# Nanobody mutations at the surface of a Sphingobacterium lipocalin-like protein

The target was a lipocalin-like protein from Sphingobacterium.

Target sequence: MNLYRLIILVFSVLLLSSHAQQNPIHKKWKLVAEEITYFNFDNTRYEESRDRLDSIKNETVLFLPNGSFKSSDGDGSYKIIKDSVHLFLNGSTVSLKYELKNSKLVMERHIKESRFIIRSKLYLE

Starting nanobody, numbered sequentially: QLQLVESGGGLVQAGGSMRLSCAASRNVVGLYMGWHRQAPGKQRELVAKISDGDTDYADSVKGRFTISRDNTKNTVYLQMNSLKVEDTAVYYCAASRFEDSSFYWGQGTQVTVSS

This is the structural model for those sequences.
């Protein structure tokens, strides 16, 4: 192998290594809590006494690098676009804003009901 | 893990009424709850669903069936009135964190409507 071919091989390996970055979301997550809050359509708080923070046990989700996810609730595919995770399951799409800090994942969605908006925040570790 | 247990099924004459119950093993506030049914040789279909603020029904049961929940008992109900023979099916309680999916299922309860 001449020097030119060795240089090309090394450069190609370095390029592949630099493009093979792992998103920190690619792990098995334990769902530990869900926070539910309620809002009026003008984004003021609706009946704050309804707010809940519930502990969750024995529920998990695994985000795989190949774009699939596996969970206690079922399996599907996902995409990450900016600060959102888009889940594709059972012919439907569910979009959640996510934040990942210090090995903790928070996913949030807003659900419009007839009289209020529900904010659901999922806390995962 | 969330467990759902249905009860209240059985045999009823056409035109009659029946109430199904679904007991959950934990607090289900924040979950979408629903009833599905599967008649012999047919696919499972949504019958009714309930969120914190809204209900929705299959067209075939509107005006005859009512879904409700009692969060103090972690229980969801399906009141079925004006029953028809075509309502004969196994009825399943279901729960989901997301509106358009169902990830937790009960064992089912048989409803048989005789003519």

All structures and binding changes here were computed from predicted interfaces, not measured.

## CDR2 and a CDR3 serine

In our computational screen, the first candidate, D54→S in CDR2 with S102→P in CDR3, was predicted to strengthen binding. Binder D54 had hydrogen-bonded to target E113 and S114, but also placed its negative charge beside that of E113. Neither new residue made lasting contact. Charge relief or a stiffer CDR3 may have helped, though the two were not separated. This candidate became the parent sequence.

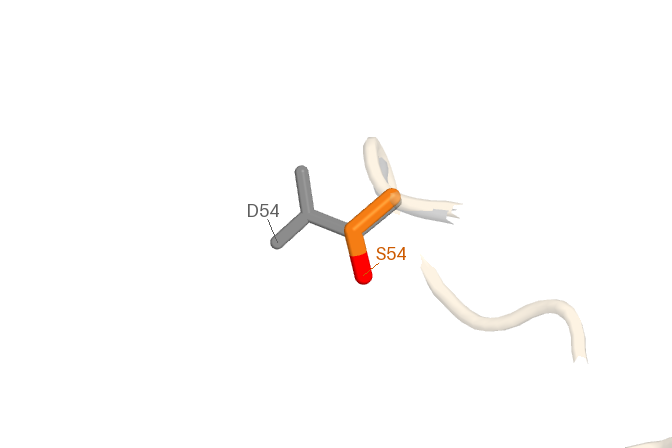
D54→S, with the old binder laid onto the new pose, the old side chain gray and the new one orange; target residues, blue in close-ups, are too distant to appear. Here and below, any dashes link polar atoms that lie close in one sampled model; the text counts only contacts that most of the models share.

Our calculations indicated that S51→F with D52→S, both in CDR2, strongly favored complex formation. F51 rested against target I111, where the serine had lacked a stable partner, while position 52 traded contact with I111 for a hydrogen bond to target E113. The pair plausibly matched a hydrophobic ring to the isoleucine and a hydroxyl to the acid. Both mutations were kept.

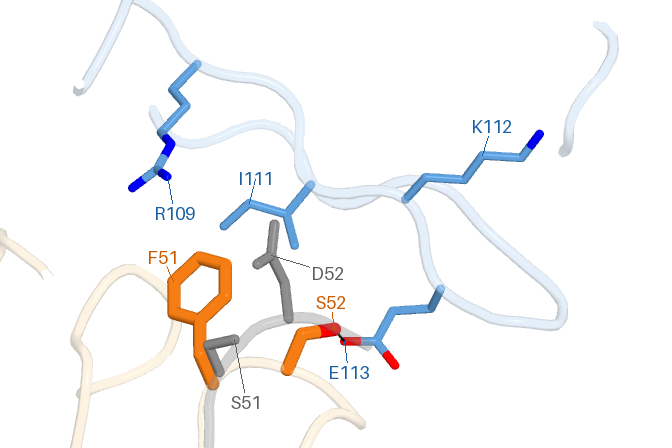
S51→F and D52→S beside target R109, I111, K112 and E113.

## Charged positions across the CDRs

Compared with the parent sequence, R26→L in CDR1 was predicted to reduce affinity sharply. The arginine had formed a salt bridge with target E59 and lain against I56. Leucine touched only target D54, and neighboring binder N27 lost hydrogen bonds to target E34 and D54. Losing the charge pair was the likely cost, and R26 stayed.

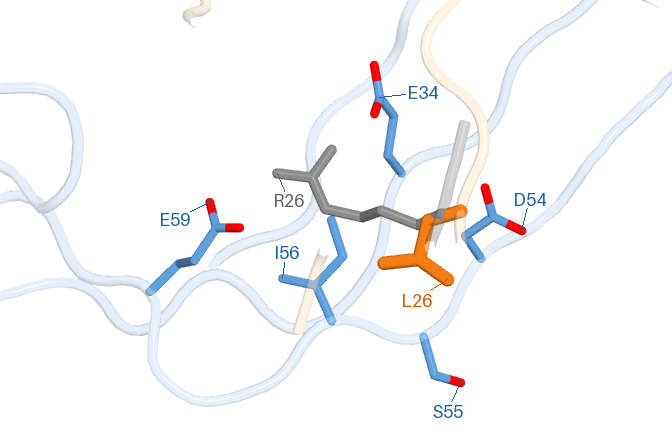
R26→L near target D54, I56 and E59.

The candidate carrying E99→Q in CDR3 underperformed the parent sequence in predicted binding. A backbone hydrogen bond to target S92 gave way to a bond with the target's D73 backbone and contact with L89. Binder R69 and R97 gained salt bridges, but F51 and S52 lost their hold on target I111 and E113, which may have outweighed the gains. The candidate was dropped.

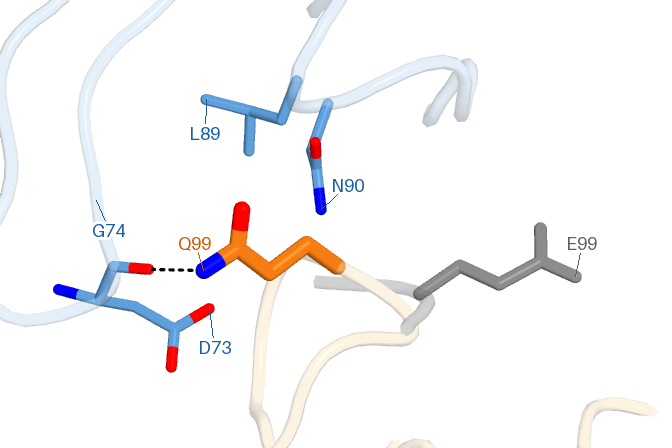
E99→Q near target D73, L89 and N90, with the old binder laid onto the new pose.

In our screen, V29→E in CDR1 with G53→D in CDR2 was predicted to weaken binding greatly. V29 had nestled against target I36 and I118. Glutamate reached target Y38 and R50 instead, and binder N27 lost several contacts. D53 made hydrogen bonds to target S114 that glycine had lacked, but sat near the like-charged E113. Leaving the hydrophobic patch was one plausible cause, though this pair could not establish it. The parent sequence stood.

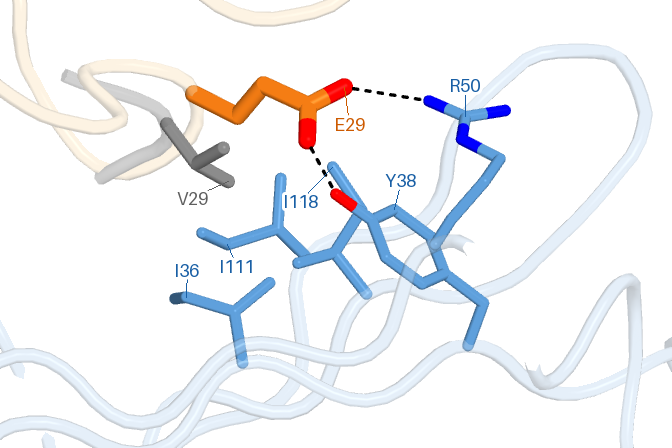
V29→E among target I36, Y38, R50 and I118.

Our calculations indicated that G53→K in CDR2 with R97→H in CDR3 strongly disfavored complex formation. G53 had only grazed target E113, whereas R97 had formed salt bridges with target E59 and D73. A shorter, mostly neutral histidine would struggle to replace those, but the candidate had no reliable placement in which to check. Neither mutation was kept.

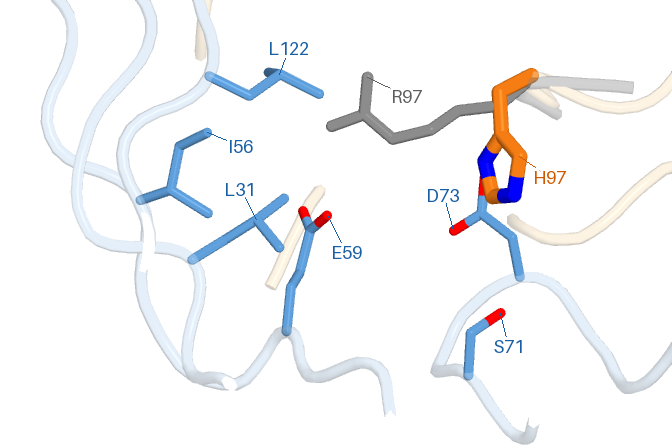
R97→H laid onto the earlier design's pose, near target L31, E59, D73 and L122.

## CDR3 beside target D73

Relative to the parent sequence, E99→Q with F103→A was predicted to enhance affinity. Q99 again left target S92 for D73 and L89, now also bonding to N90. Alanine kept the phenylalanine's contact with target D73 but not S72. Since E99→Q alone had hurt the same parent, F103→A made the difference in this pairing, perhaps by giving the loop room to settle. Both were carried forward.

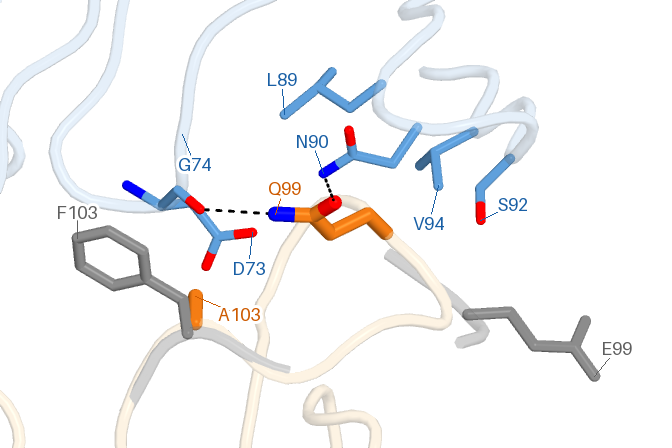
E99→Q and F103→A near target D73, L89 and N90, with the old binder laid onto the new pose.

The candidate with F98→W and A103→S roughly matched the parent sequence in modelled binding. Tryptophan occupied the same hydrophobic pocket as F98, lined by target residues including F69, L87 and L89, and reached further to V94 and L96. S103 added a hydrogen bond to target D73. However, binder F51 lost contact with target R109 and I111, possibly cancelling the gains. Neither mutation was adopted.

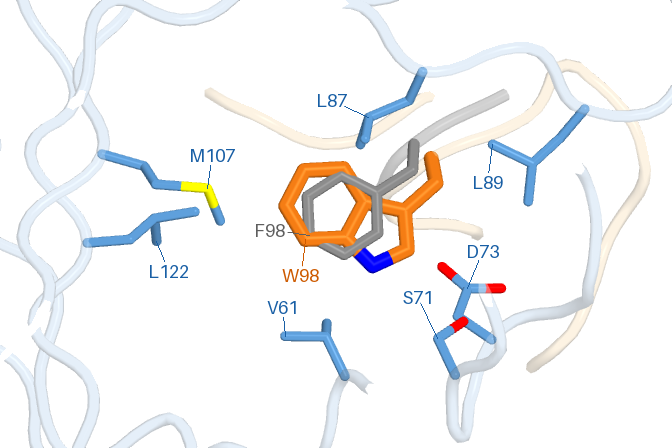
F98→W among target V61, D73, L87, L89, M107 and L122.

## Contacts spread across the loops

In our screen, G53→N in CDR2 with D100→Y in CDR3 was predicted to leave binding about unchanged. Their backbone hydrogen bonds, to target E113 and S92 respectively, disappeared, and neither new side chain found a firm partner. Binder N27 also lost hydrogen bonds, while some packing appeared elsewhere. The contacts did not readily explain the tie, and the parent sequence was retained.

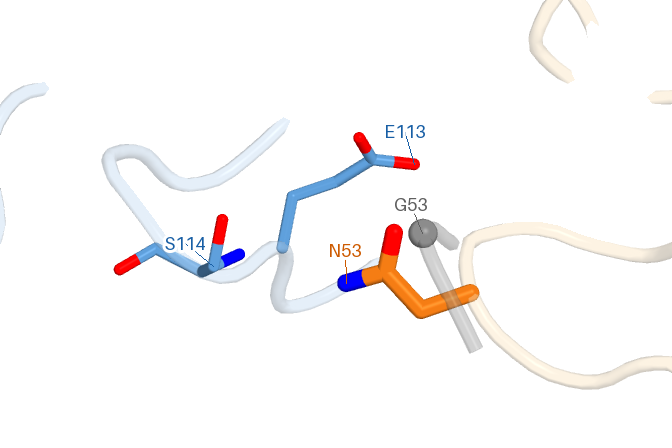
G53→N beside target E113 and S114.

Our calculations indicated that Y32→W in CDR1 with S52→R in CDR2 heavily disfavored complex formation. Y32 had touched target V94 and hydrogen-bonded to R109, while S52 had skimmed target I111, K112 and E113. No dependable pose emerged, so crowding by the larger side chains, or repulsion between arginine and nearby basic residues, remained guesses. Both mutations were discarded.

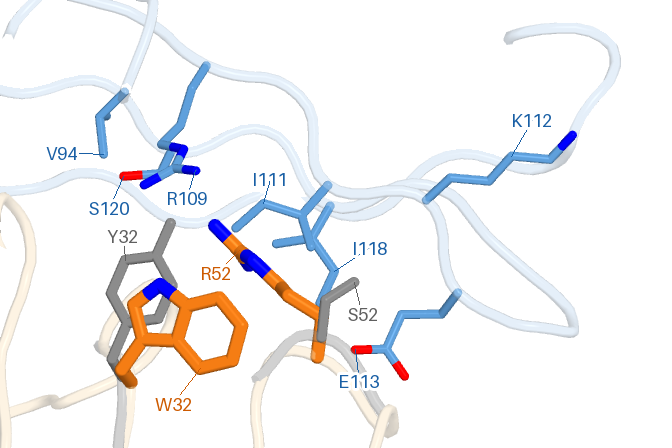
Y32→W and S52→R laid onto the earlier design's pose, near target V94, R109, I111, K112 and E113.

Against the parent sequence, R26→F in CDR1 with F98→T in CDR3 was predicted to reduce affinity severely. The pair removed both the arginine that bridged to target E59 and the ring filling the pocket at target F69, L87 and L89. Either loss could have mattered, and the complex was too uncertain to read new contacts from. Neither was kept.

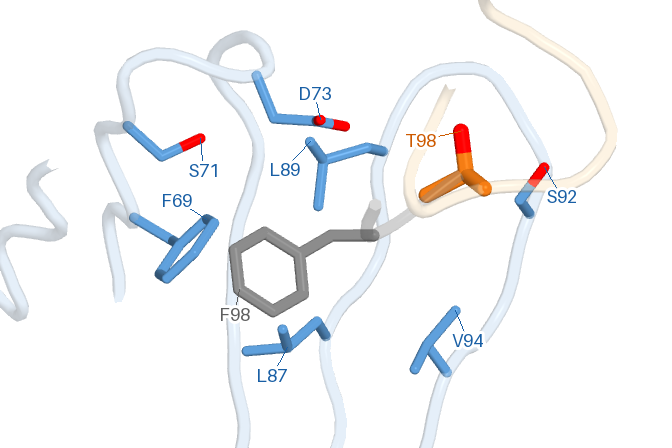
F98→T laid onto the earlier design's pose, near target F69, L87, L89 and V94.

The candidate bearing R97→Y and D100→T, both in CDR3, fell far short of the parent sequence in predicted binding. R97 had paired with target E34 and E59, and the D100 backbone had bonded to target S92. The new complex could not be modelled with confidence and was set aside. Because position 100 had accepted tyrosine in another pair, the lost positive charge was the likelier cause.

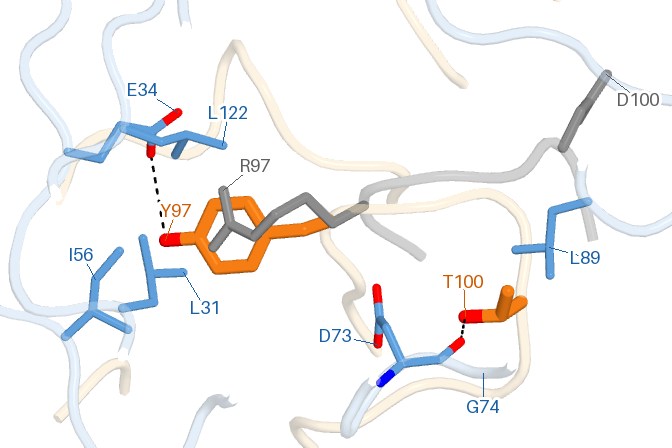
R97→Y and D100→T with target L31, E34, D73, L89 and L122.

## The target's R109 to S120 stretch

In our screen, G53→D alone in CDR2 was predicted to strengthen binding. Glycine's backbone bond to target E113 was replaced by packing against that residue and hydrogen bonds to the side chain and backbone of S114. These apparently outweighed the like charges. The result also cast suspicion on V29→E in the earlier pair, although the parent had since changed. D53 was kept.

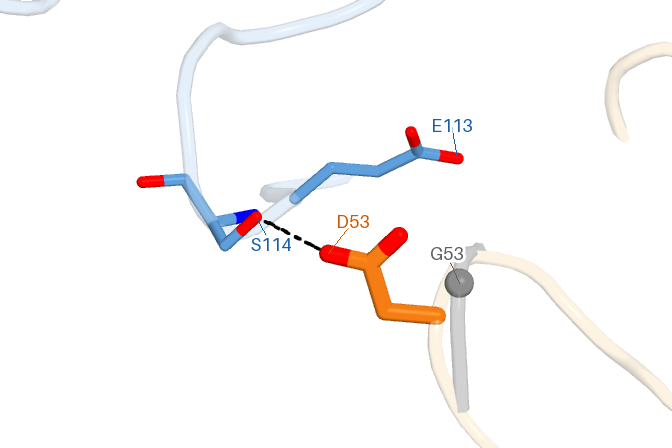
G53→D beside target E113 and S114.

Our calculations indicated that G30→F in CDR1 favored complex formation. Glycine had merely brushed target R109 and I111. The ring spread across target I36, R109 to I111, and I118 to S120, probably covering strand surface that had been left bare. The binder's N-terminus also gained backbone bonds to target K57 and E59, although R97 lost its bridge to target E34. F30 joined the parent sequence.

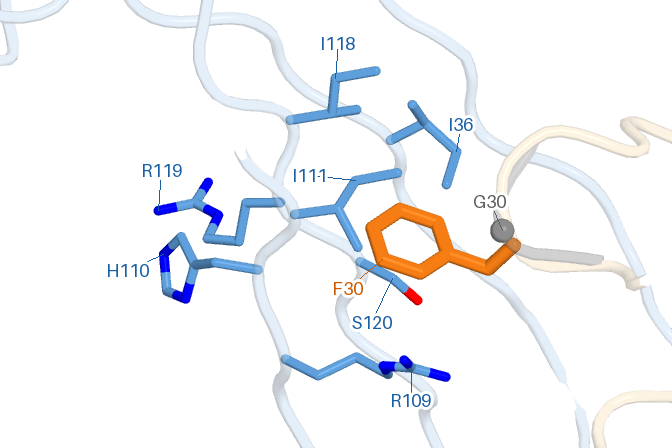
G30→F against target I36, R109, I111, I118 and S120.

Compared with the parent sequence, S52→G in CDR2 was predicted to preserve affinity. The serine's hydrogen bond to target E113 vanished, while binder Q1 gained contact with target N58 and E59. That hydroxyl therefore seemed dispensable here, but with no clear gain, S52 stayed.

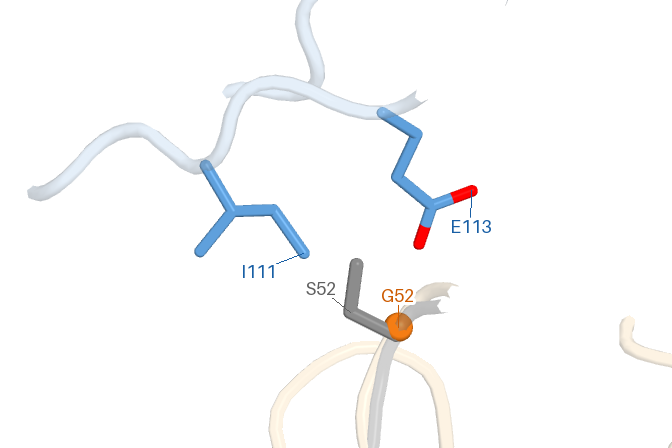
S52→G near target I111 and E113.

## Side-chain size at the loop contacts

The candidate combining S52→G with A103→S in CDR3 underperformed the parent sequence in computed binding. Glycine again lost the bond to target E113. S103 added hydrogen bonds to target D73, but binder R97 lost its salt bridge to that acid while regaining one to target E34. As S52→G alone was neutral, A103→S appeared costly in this background, perhaps by competing for D73, though it had been tolerated alongside W98. The pair was dropped.

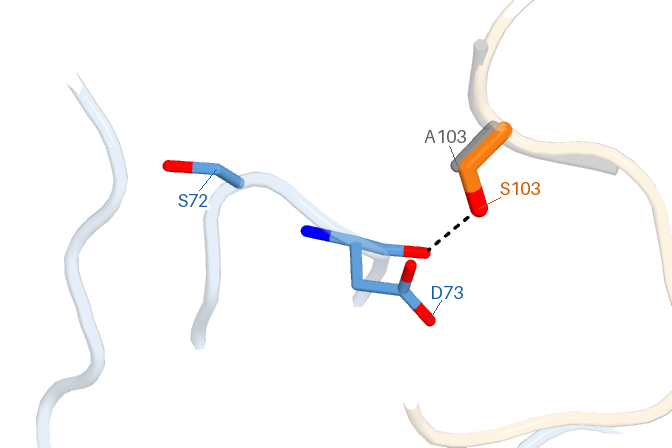
A103→S beside target S72 and D73.

In our screen, F30→I in CDR1 with S52→G was predicted to weaken binding greatly. Isoleucine still reached target R109, I111 and S120, but no longer I36, H110, I118 or R119, and G52 hardly met target E113. Given the neutral result for S52→G alone, the smaller footprint at position 30 was the probable cause. The parent sequence remained.

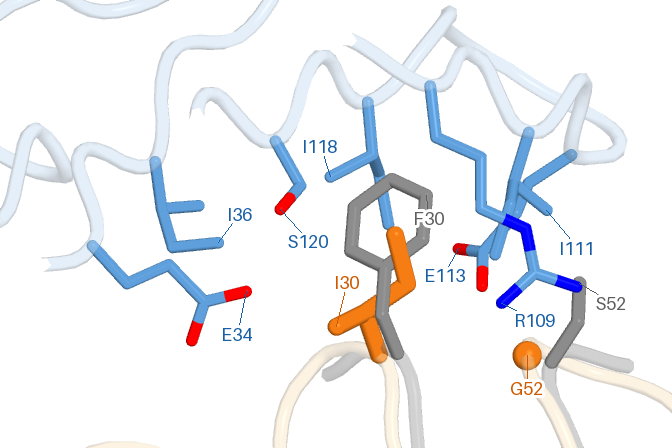
F30→I and S52→G near target I36, R109, I111, E113 and S120.

Our calculations indicated that F30→I with Q99→G in CDR3 strongly disfavored complex formation. Isoleucine touched target E34, I36, I111 and S120 but missed much of the ring's patch, including R109 and I118. G99 lost the backbone bond to target S92 and may have loosened the loop. The effects were not separated, though both F30→I candidates pointed toward a need for the ring. Neither mutation was kept.

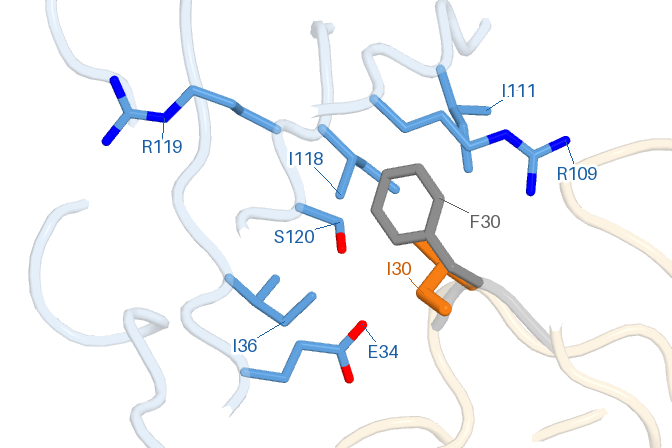
F30→I among target E34, I36, R109, I111, I118 and S120.

## What this target wants from a binder

The best design carried G30→F, S51→F, D52→S, G53→D, D54→S, E99→Q, S102→P and F103→A. It was predicted to bind far better than the starting nanobody, with a confidently modelled interface.

Final sequence: QLQLVESGGGLVQAGGSMRLSCAASRNVVFLYMGWHRQAPGKQRELVAKIFSDSTDYADSVKGRFTISRDNTKNTVYLQMNSLKVEDTAVYYCAASRFQDSPAYWGQGTQVTVSS

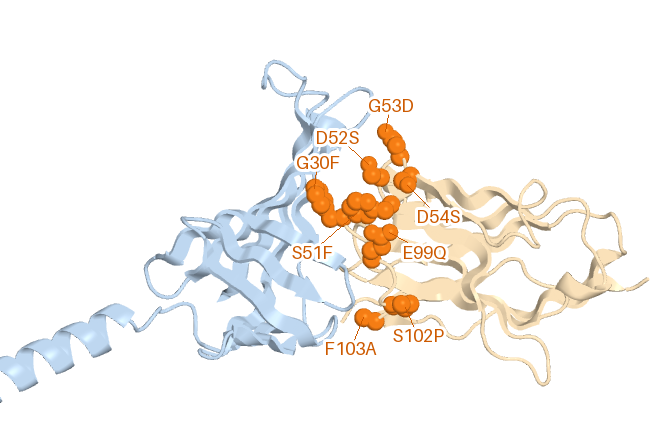
The whole final complex, with the target pale blue, the binder pale orange and side chains that differ from the start as orange spheres.

The predictions favored hydrophobic cover for the target's strands: phenylalanine at binder position 30 over target I36, I111 and I118, flanked by V29 and F51, and an aromatic ring at 98 in the pocket around target F69, L87 and L89. They also favored arginines at 26 and 97, facing target E59 and, for R97, D73. Single mutations supported R26 and F30, whereas the others rested on paired changes.

Near target E113 and S114, placement seemed to matter more than charge alone. The predictions favored aspartate at binder position 53, accepted serine at 54, and allowed serine or glycine at 52. In CDR3, they favored Q99 only once alanine accompanied it at 103.

The modelled results argued against replacing either arginine, shrinking the rings at 30 or 98, putting a charge at 29, or enlarging 32 and 52 together. Extra contacts at one loop were no guarantee of better predicted binding when contacts elsewhere were lost.